# A nanobody against the Entamoeba Prp3 C-terminal domain protein

## The target surface

The binder covered a patch where strands and helices meet on the small nuclear ribonucleoprotein Prp3 C-terminal domain-containing protein from Entamoeba. One strand offered backbone hydrogen bonds and an arginine, while the adjoining helical surface offered hydrophobic side chains among polar and charged ones.

Target sequence, possibly one domain of the protein: MARKEMELRRQEHERENHERMKTPSEKKRIKKEKNDKIIESQGIFMVGFKFTSIDEKMINKCRHKSKELFMKGVILYTDYKGLIIVEGTQKSIIKFERMITKENQKIGENKFIKLWEGKRQRFSFNSLTSERYVEEKSVIEILQLKQLEFLWKIS

Starting nanobody (VHH): DVQLVESGGGLVQPGGSLRLSCAASGFTFHDYPMSWFRQAPGKEREFIGAISRNGGSTYYAVSEKGRFTISRDNSKNTLYLQMNSLRPEDTAVYYCAALEPGSGGSTHDDLDYWGQGTLVTVSS

Folding the sequences together gives this model.
């Protein structure tokens, strides 16, 4: 009895040490796997934010946050109108929205405004990119390939 | 000829529910993403939500906060809007629309199809 119990506690201690010694890369991979399982079971949530102008600093914040949260998406804009579209788990969407709220508070105005939420079966985009165009027609054509052009019309 | 005919509107008390229907004819219904809009007196037309051709993807305006559900039955050529927890602010004429799949920009909007609307009144 005592010898068997000590062996079980030793095995548990060794397992706990292995978990604690995981590298940042291993931790990231495990989070990615959990995120992917949630997507498979619950589908993909999507959100759109409108804006009239955006600078490179904000684009980089969106790009970084999307990578952190395993999100996909696009920033599509002209000189006077744009959309930030991101896709991920519901939890990732909420965290991305919190970042947007913080940026609006720093600016002191509602510069980036959430317009809509969506739910899809598959990702529409790849890793988040930013794409600037002179004409709205070009933006609409890109969105048409994803059957999302109506989301520009409502913004 | 394309027709979209909304029905199911009426007078309802706050907190109540309504189910709107949109009967489609004159086009291949299952090829079109569908949408609901509304227009309150003195306001601009407002997007409510949209649904993909097969019903697998849905999109909702933030303003409804999860109270509305869009669905479709392609075998009956019918689009639905289930509205719950209705408020006086939901009083409006409700329109369905067929959004042209893979087609062009706003300057050629005559390719989109719209219904005549159904009135929903929410009053205490």
């Amino acid at each position: 009895m005592a010898r068997k119990e000590m062996e079980l506690r030793r095995q548990e201690h060794e397992r706990e040490n292995h978990e604690r010694m995981k590298t940042p890369s291993e931790k990231k991979r495990i989070k990615k796997e959990k995120n992917d399982k949630i997507i498979e079971s619950q589908g993909i949530f999507m959100v759109g934010f409108k804006f009239t102008s955006i600078d490179e600093k904000m684009i980089n914040k969106c790009r970084h946050k999307s990578k952190e949260l395993f999100m996909k998406g696009v920033i599509l804009y002209t000189d006077y109108k744009g959309l930030i579209i991101v896709e991920g788990t519901q939890k990732s969407i909420i965290k991305f929205e919190r970042m947007i709220t913080k940026e609006n508070q720093k600016i002191g105005e509602n510069k980036f405004i959430k317009l809509w939420e969506g739910k899809r079966q598959r990702f529409s985009f790849n890793s988040l990119t930013s794409e600037r165009y002179v004409e709205e027609k070009s933006v609409i054509e890109i969105l048409q390939l994803k059957q999302l052009e109506f989301l520009w019309k409502i913004s | 000829d394309v027709q979209l005919v909304e029905s199911g509107g009426g007078l309802v008390q706050p907190g109540g529910s309504l189910r709107l229907s949109c009967a489609a004819s004159g086009f291949t219904f299952h090829d079109y993403p569908m949408s609901w809009f509304r227009q309150a007196p003195g306001k601009e037309r407002e997007f409510i939500g949209a649904i993909s051709r097969n019903g697998g993807s849905t999109y909702y305006a933030v303003s409804e906060k999860g109270r509305f559900t869009i669905s479709r039955d392609n075998s009956k050529n019918t689009l639905y809007l289930q509205m719950n927890s209705l408020r006086p602010e939901d009083t409006a004429v409700y329109y369905c629309a067929a959004l042209e799949p893979g087609s062009g920009g706003s300057t050629h909007d005559d390719l989109d199809y719209w219904g005549q609307g159904t009135l929903v009144t929410v009053s205490s």

Residues are numbered sequentially along each chain, without an antibody scheme. At the start, binder Thr58, Tyr60 and Val62 formed backbone hydrogen bonds with target Lys119, Glu117 and Leu115, respectively. Binder Tyr59 lay between that strand and the helical surface, where binder Phe37, Phe47, Ala50 and Leu99 together covered target Phe150 and Ile154.

All structures and binding effects here were computed, and confirming them would take experiments. Each step was made on the best design so far and compared with it.

## The hydrophobic patch and CDR2

Step 1, L99M in CDR3, left computed binding about the same. Methionine rested against target Phe150 as leucine had, suggesting that either hydrophobic side chain could cover this part of the ring. Leu99 stayed.

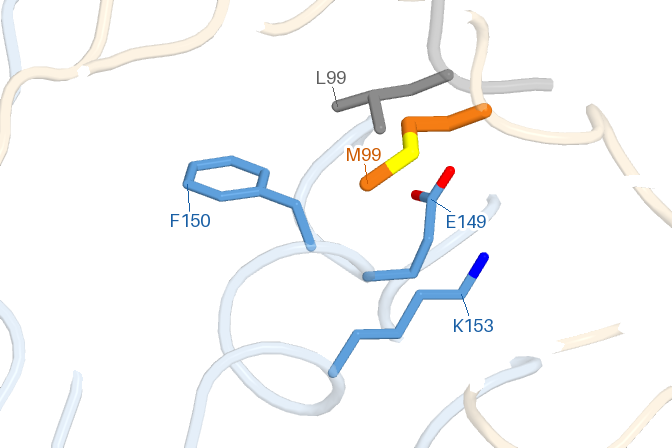
L99M is shown with the old side chain in gray, the new one in orange, and target Glu149, Phe150 and Lys153 in blue. Only one of the repeated predictions is pictured each time, with dashes for its possible hydrogen bonds; some don't hold up in repeat predictions, and the text doesn't count them.

Step 2, N54D in CDR2, was predicted to improve binding and was carried forward. The change replaced a neutral amide with a carboxylate of similar size. Neither residue held a steady contact with the target, so the contacts did not explain the gain.

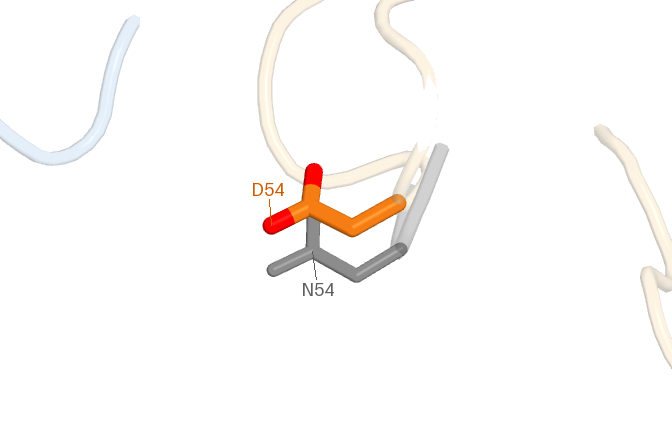
N54D is shown alone, with no target residue near enough to draw.

With S57D in step 3, computed binding went up. Binder Ser57 had simply rested against target Arg120. Aspartate preserved that packing and added a salt bridge to the arginine and a hydrogen bond to the backbone of target Gln121. A short acidic side chain probably suited this spot because it could pair with the positive charge and reach the nearby backbone together. Asp57 joined Asp54 in the best design so far.

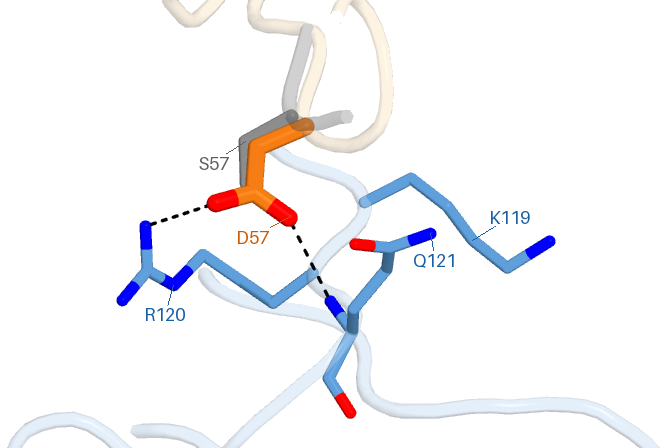
S57D is shown beside target Lys119, Arg120 and Gln121.

## Loop glycines at the rim

Step 4 combined G56S in CDR2 with G104E in CDR3 and made little difference to predicted binding. Binder Gly56 had grazed target Lys119 and Gln121, whereas serine settled against Gln121. Binder Gly104 had brushed target Lys137, but glutamate found no lasting partner despite carrying the opposite charge to that lysine. Neither change was kept.

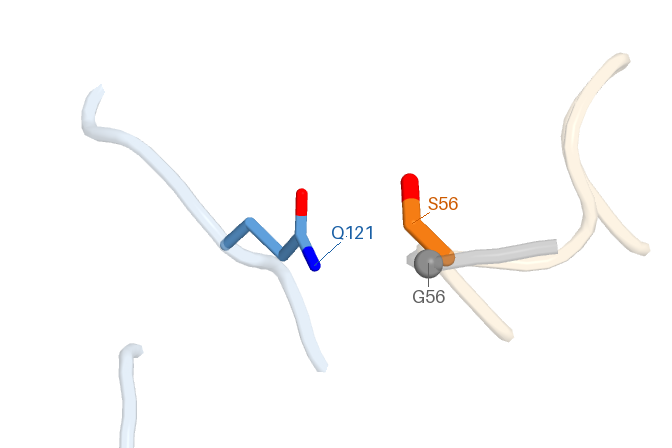
G56S is shown next to target Gln121.

In step 5, G105L left computed binding essentially level. Neither glycine nor leucine engaged the target consistently from this CDR3 position, so the added hydrophobic surface apparently went unused. Gly105 remained.

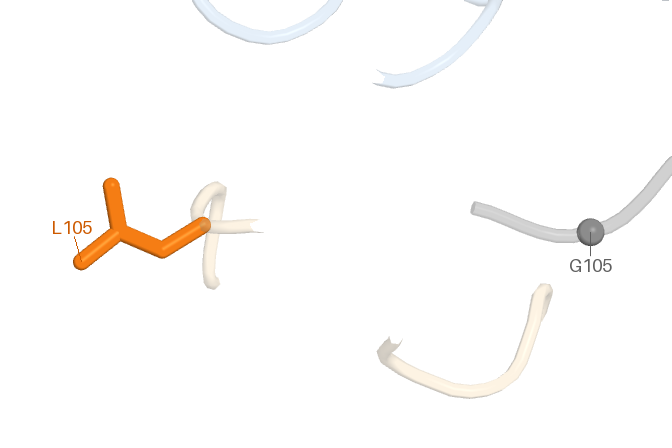
G105L is shown with the old binder laid onto the new pose and no target residue close enough to draw.

## The strand edge and the flanking loops

Step 6 paired Y59V in CDR2 with S103I in CDR3 and was predicted to weaken binding. Binder Tyr59 had lain against target Trp116, Gly118, Arg120, Leu148, Phe150 and Leu151, and had hydrogen-bonded to Arg120. The smaller valine reached only Trp116, Gly118 and Leu151. Binder Ile103 met target Lys137 and Ile140, where serine had skimmed Gln144 and Lys153.

Elsewhere, binder Val62 lost its packing and backbone bond with target Leu115, and binder Phe37 left target Ile154. New contacts from binder Pro33 and Ser52 to target Phe150, and from binder Pro101 to target Gln144, did not compensate. Losing the ring that spanned strand and helix was the likelier cause, although neither change was tested alone. Both were dropped.

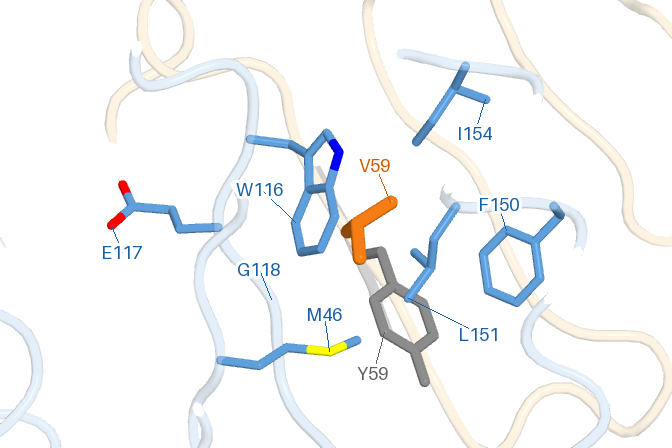
Y59V is shown among target residues including Trp116, Gly118, Phe150 and Leu151.

D54Y, in step 7, had no clear effect on predicted binding. Binder Asp54 had only a glancing contact with target Gln121, and the much larger tyrosine found nothing steady to rest on. Asp54 was retained.

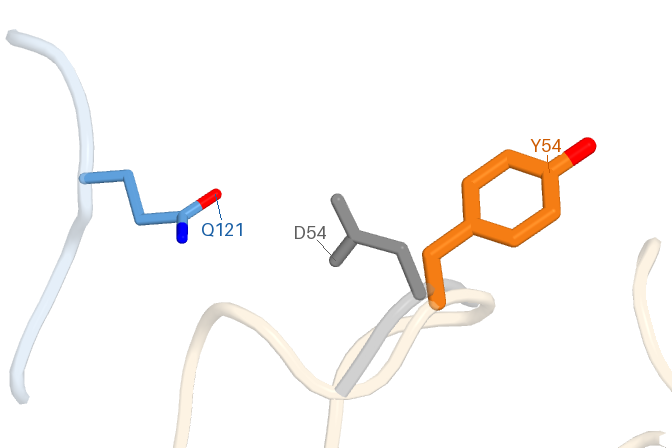
D54Y is shown near target Gln121.

Step 8 introduced D57E and T58S in CDR2, and computed binding went down. Binder Glu57 preserved the salt bridge to target Arg120 and the bond to the Gln121 backbone, and also leaned on Gln121. Binder Ser58 maintained threonine's backbone pairing with target Lys119. The visible loss lay farther along, between binder Val62 and target Trp116. The longer acid may have shifted the paired strands, or removing threonine's strand-favoring branch may have loosened them, but the step could not separate these possibilities. Asp57 and Thr58 stayed.

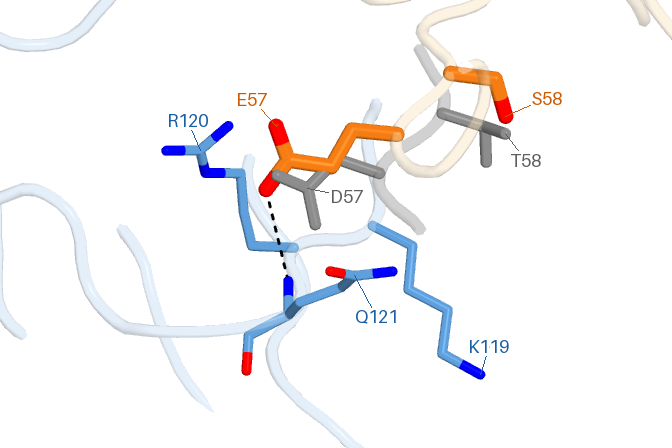
D57E and T58S are shown alongside target Lys119, Arg120 and Gln121.

Step 9, S106A in CDR3, was predicted to leave binding much as it was. The serine had no regular partner, and alanine only brushed target Lys153, so removing the hydroxyl seemed to cost little. The change was not adopted.

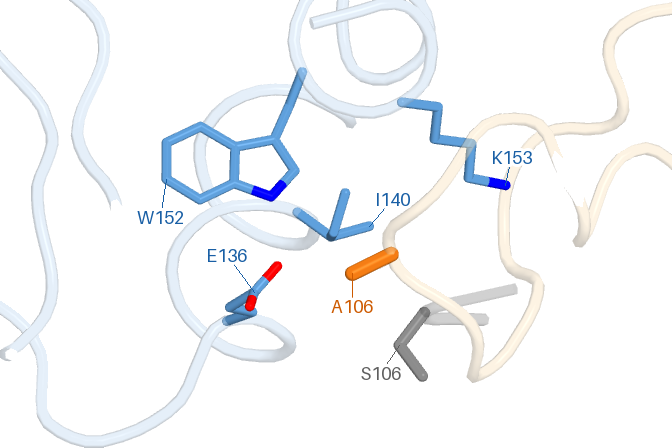
S106A is shown with target Glu136, Ile140, Trp152 and Lys153.

Step 10 reversed a charge with D54K, and computed binding hardly moved. Lysine made no steady contact in place of aspartate's faint one with target Gln121, though neighboring binder Arg53 came to rest on target Gln147. Since aspartate, tyrosine and lysine all fared alike, negative charge was an unlikely explanation for the gain in step 2. Asp54 again stayed.

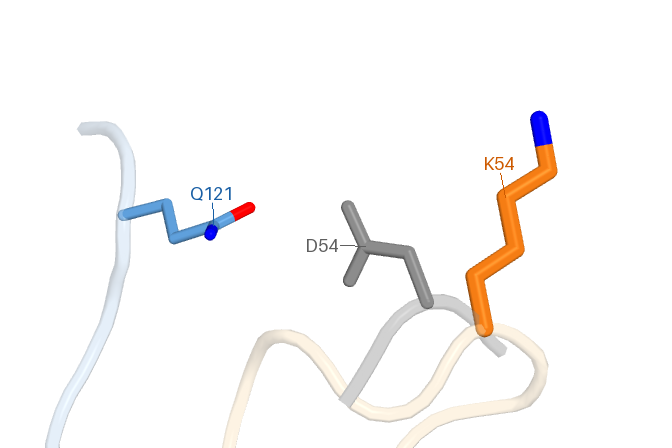
D54K is shown near target Gln121.

## The helical face and the surrounding loops

Step 11 combined P33I in CDR1 with H108I in CDR3 and was predicted to strengthen binding greatly. Neither proline nor histidine had made steady contact with the target. Binder Ile33 now packed against target Phe150, and binder Ile108 against target Ile154. CDR3 also engaged more widely: its Pro101 met target Gln147, and its Gly102 backbone hydrogen-bonded to target Gln144 and Glu149.

The branched, nonpolar side chains plausibly buried more of the hydrophobic patch and helped seat the loop along the helical face. Their separate shares of the gain were unknown, and both were carried forward.

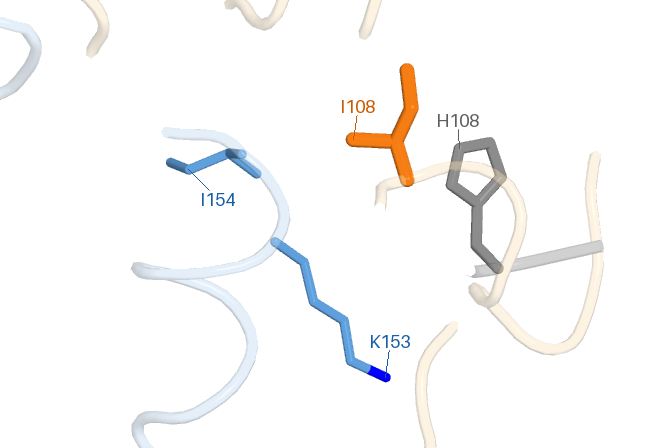
H108I is shown by target Lys153 and Ile154, with the old binder laid onto the new pose.

In step 12, S103W and G105V in CDR3 were predicted to impair binding. Tryptophan retained serine's backbone hydrogen bond to target Gln144, and valine, like glycine, only skimmed target Ile140 and Lys153. However, binder Pro101 left target Gln147, and the backbone bonds from binder Gly102 to target Glu149 and binder Gly104 to target Lys153 disappeared. Added packing of binder Ile33 on target Gln147 and binder Tyr59 on target Leu148 did not offset this. The combined bulk may have distorted the loop, and neither change was kept.

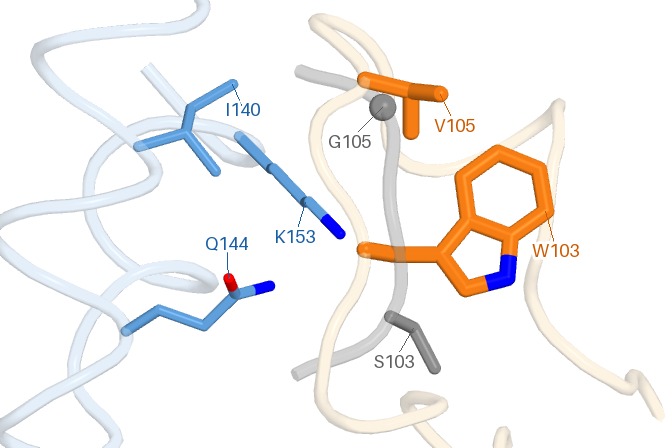
S103W and G105V are shown with target Ile140, Gln144 and Lys153.

Step 13 brought G105L together with I108D, and computed binding fell. Binder Leu105 lay against target Lys137 and Glu141, where glycine had grazed Ile140 and Lys153. Binder Asp108 gave up isoleucine's packing on target Ile154 and scarcely reached Lys153. Hydrogen bonds from binder Arg53 to target Gln147 and binder Ser103 to target Gln144 were lost, while binder Gly104 switched from target Lys153 to Gln144 and binder Ile33 reached target Gln147.

Putting a charge beside the hydrophobic patch was the more plausible cause, since G105L alone had been neutral in step 5, though on an earlier design. Both changes were discarded.

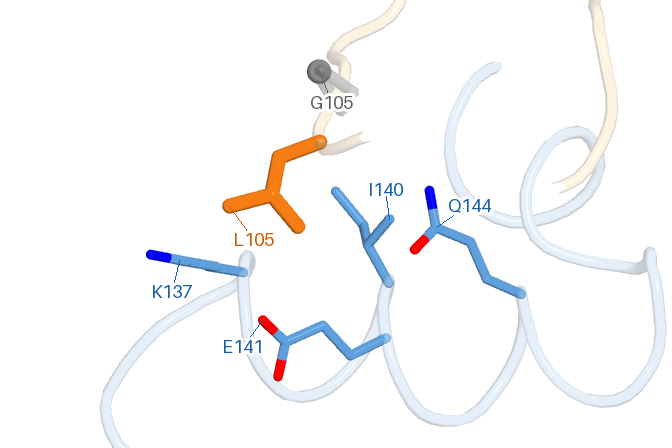
G105L is shown with target Lys137, Ile140, Glu141 and Gln144.

Step 14, G56S with T107I, was predicted to weaken binding. Binder Ser56 again turned glycine's passing contact with target Gln121 into packing. In CDR3, Thr107 had lightly touched target Lys153, and isoleucine found no steady partner. Binder Pro101 lost target Gln147, and binder Gly102 and Ser103 lost their backbone bonds to target Gln144. These CDR3 losses pointed tentatively to T107I, especially as G56S had belonged to a neutral pair in step 4. Neither change was retained.

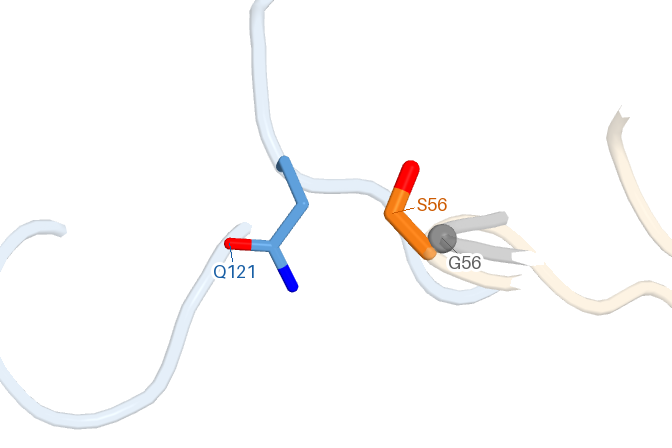
G56S is shown beside target Gln121.

With S106L in step 15, computed binding stayed about the same. Binder Ser106 by now rested against target Glu136 and Ile140, while leucine touched only Glu136. The larger hydrophobic side chain appeared to offer no advantage at this partly charged edge, and Ser106 remained.

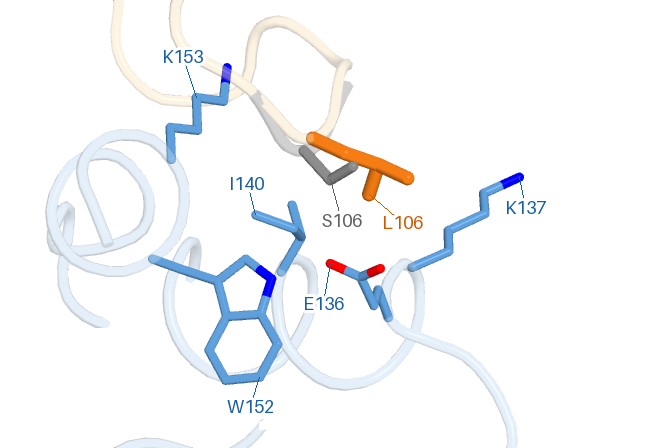
S106L is shown with target Glu136, Lys137, Ile140, Trp152 and Lys153.

## The whole interface

The best design overall was that of step 11, carrying P33I, N54D, S57D and H108I. Its computed binding was far better than the starting design's, and its interface was predicted with confidence.

Its sequence: DVQLVESGGGLVQPGGSLRLSCAASGFTFHDYIMSWFRQAPGKEREFIGAISRDGGDTYYAVSEKGRFTISRDNSKNTLYLQMNSLRPEDTAVYYCAALEPGSGGSTIDDLDYWGQGTLVTVSS

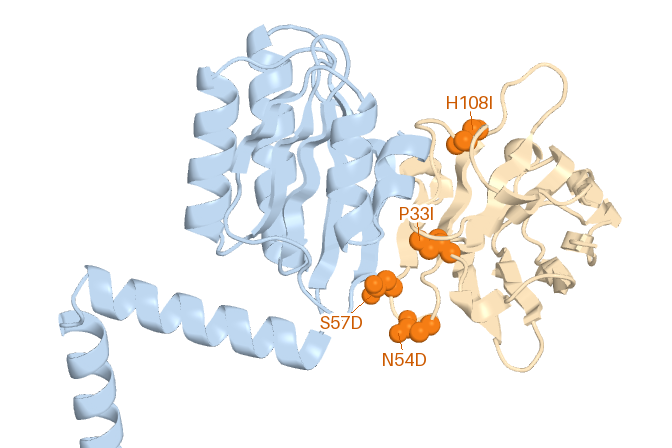
The whole complex is shown with the target in pale blue, the binder in pale orange, and side chains that differ from the start as orange spheres.

Along the target strand, the predictions favored backbone pairing through binder Thr58, Tyr60 and Val62, a short acid at position 57 facing target Arg120, and a large aromatic, Tyr59, reaching across to the helical face. On that face they favored hydrophobic cover: binder Ile33, Ala50 and leucine or methionine at 99 against target Phe150, and binder Phe47 and Ile108 against target Ile154. They also favored small residues at binder positions 102 to 104, whose backbone bonded to target Gln144, Glu149 and Lys153.

Binder positions 54 and 106 tolerated varied side chains. The changes to avoid, each seen only as part of a pair, were shrinking Tyr59, lengthening Asp57 while trimming Thr58, placing an acid at 108, and adding hydrophobic bulk at 103 or 107 in CDR3.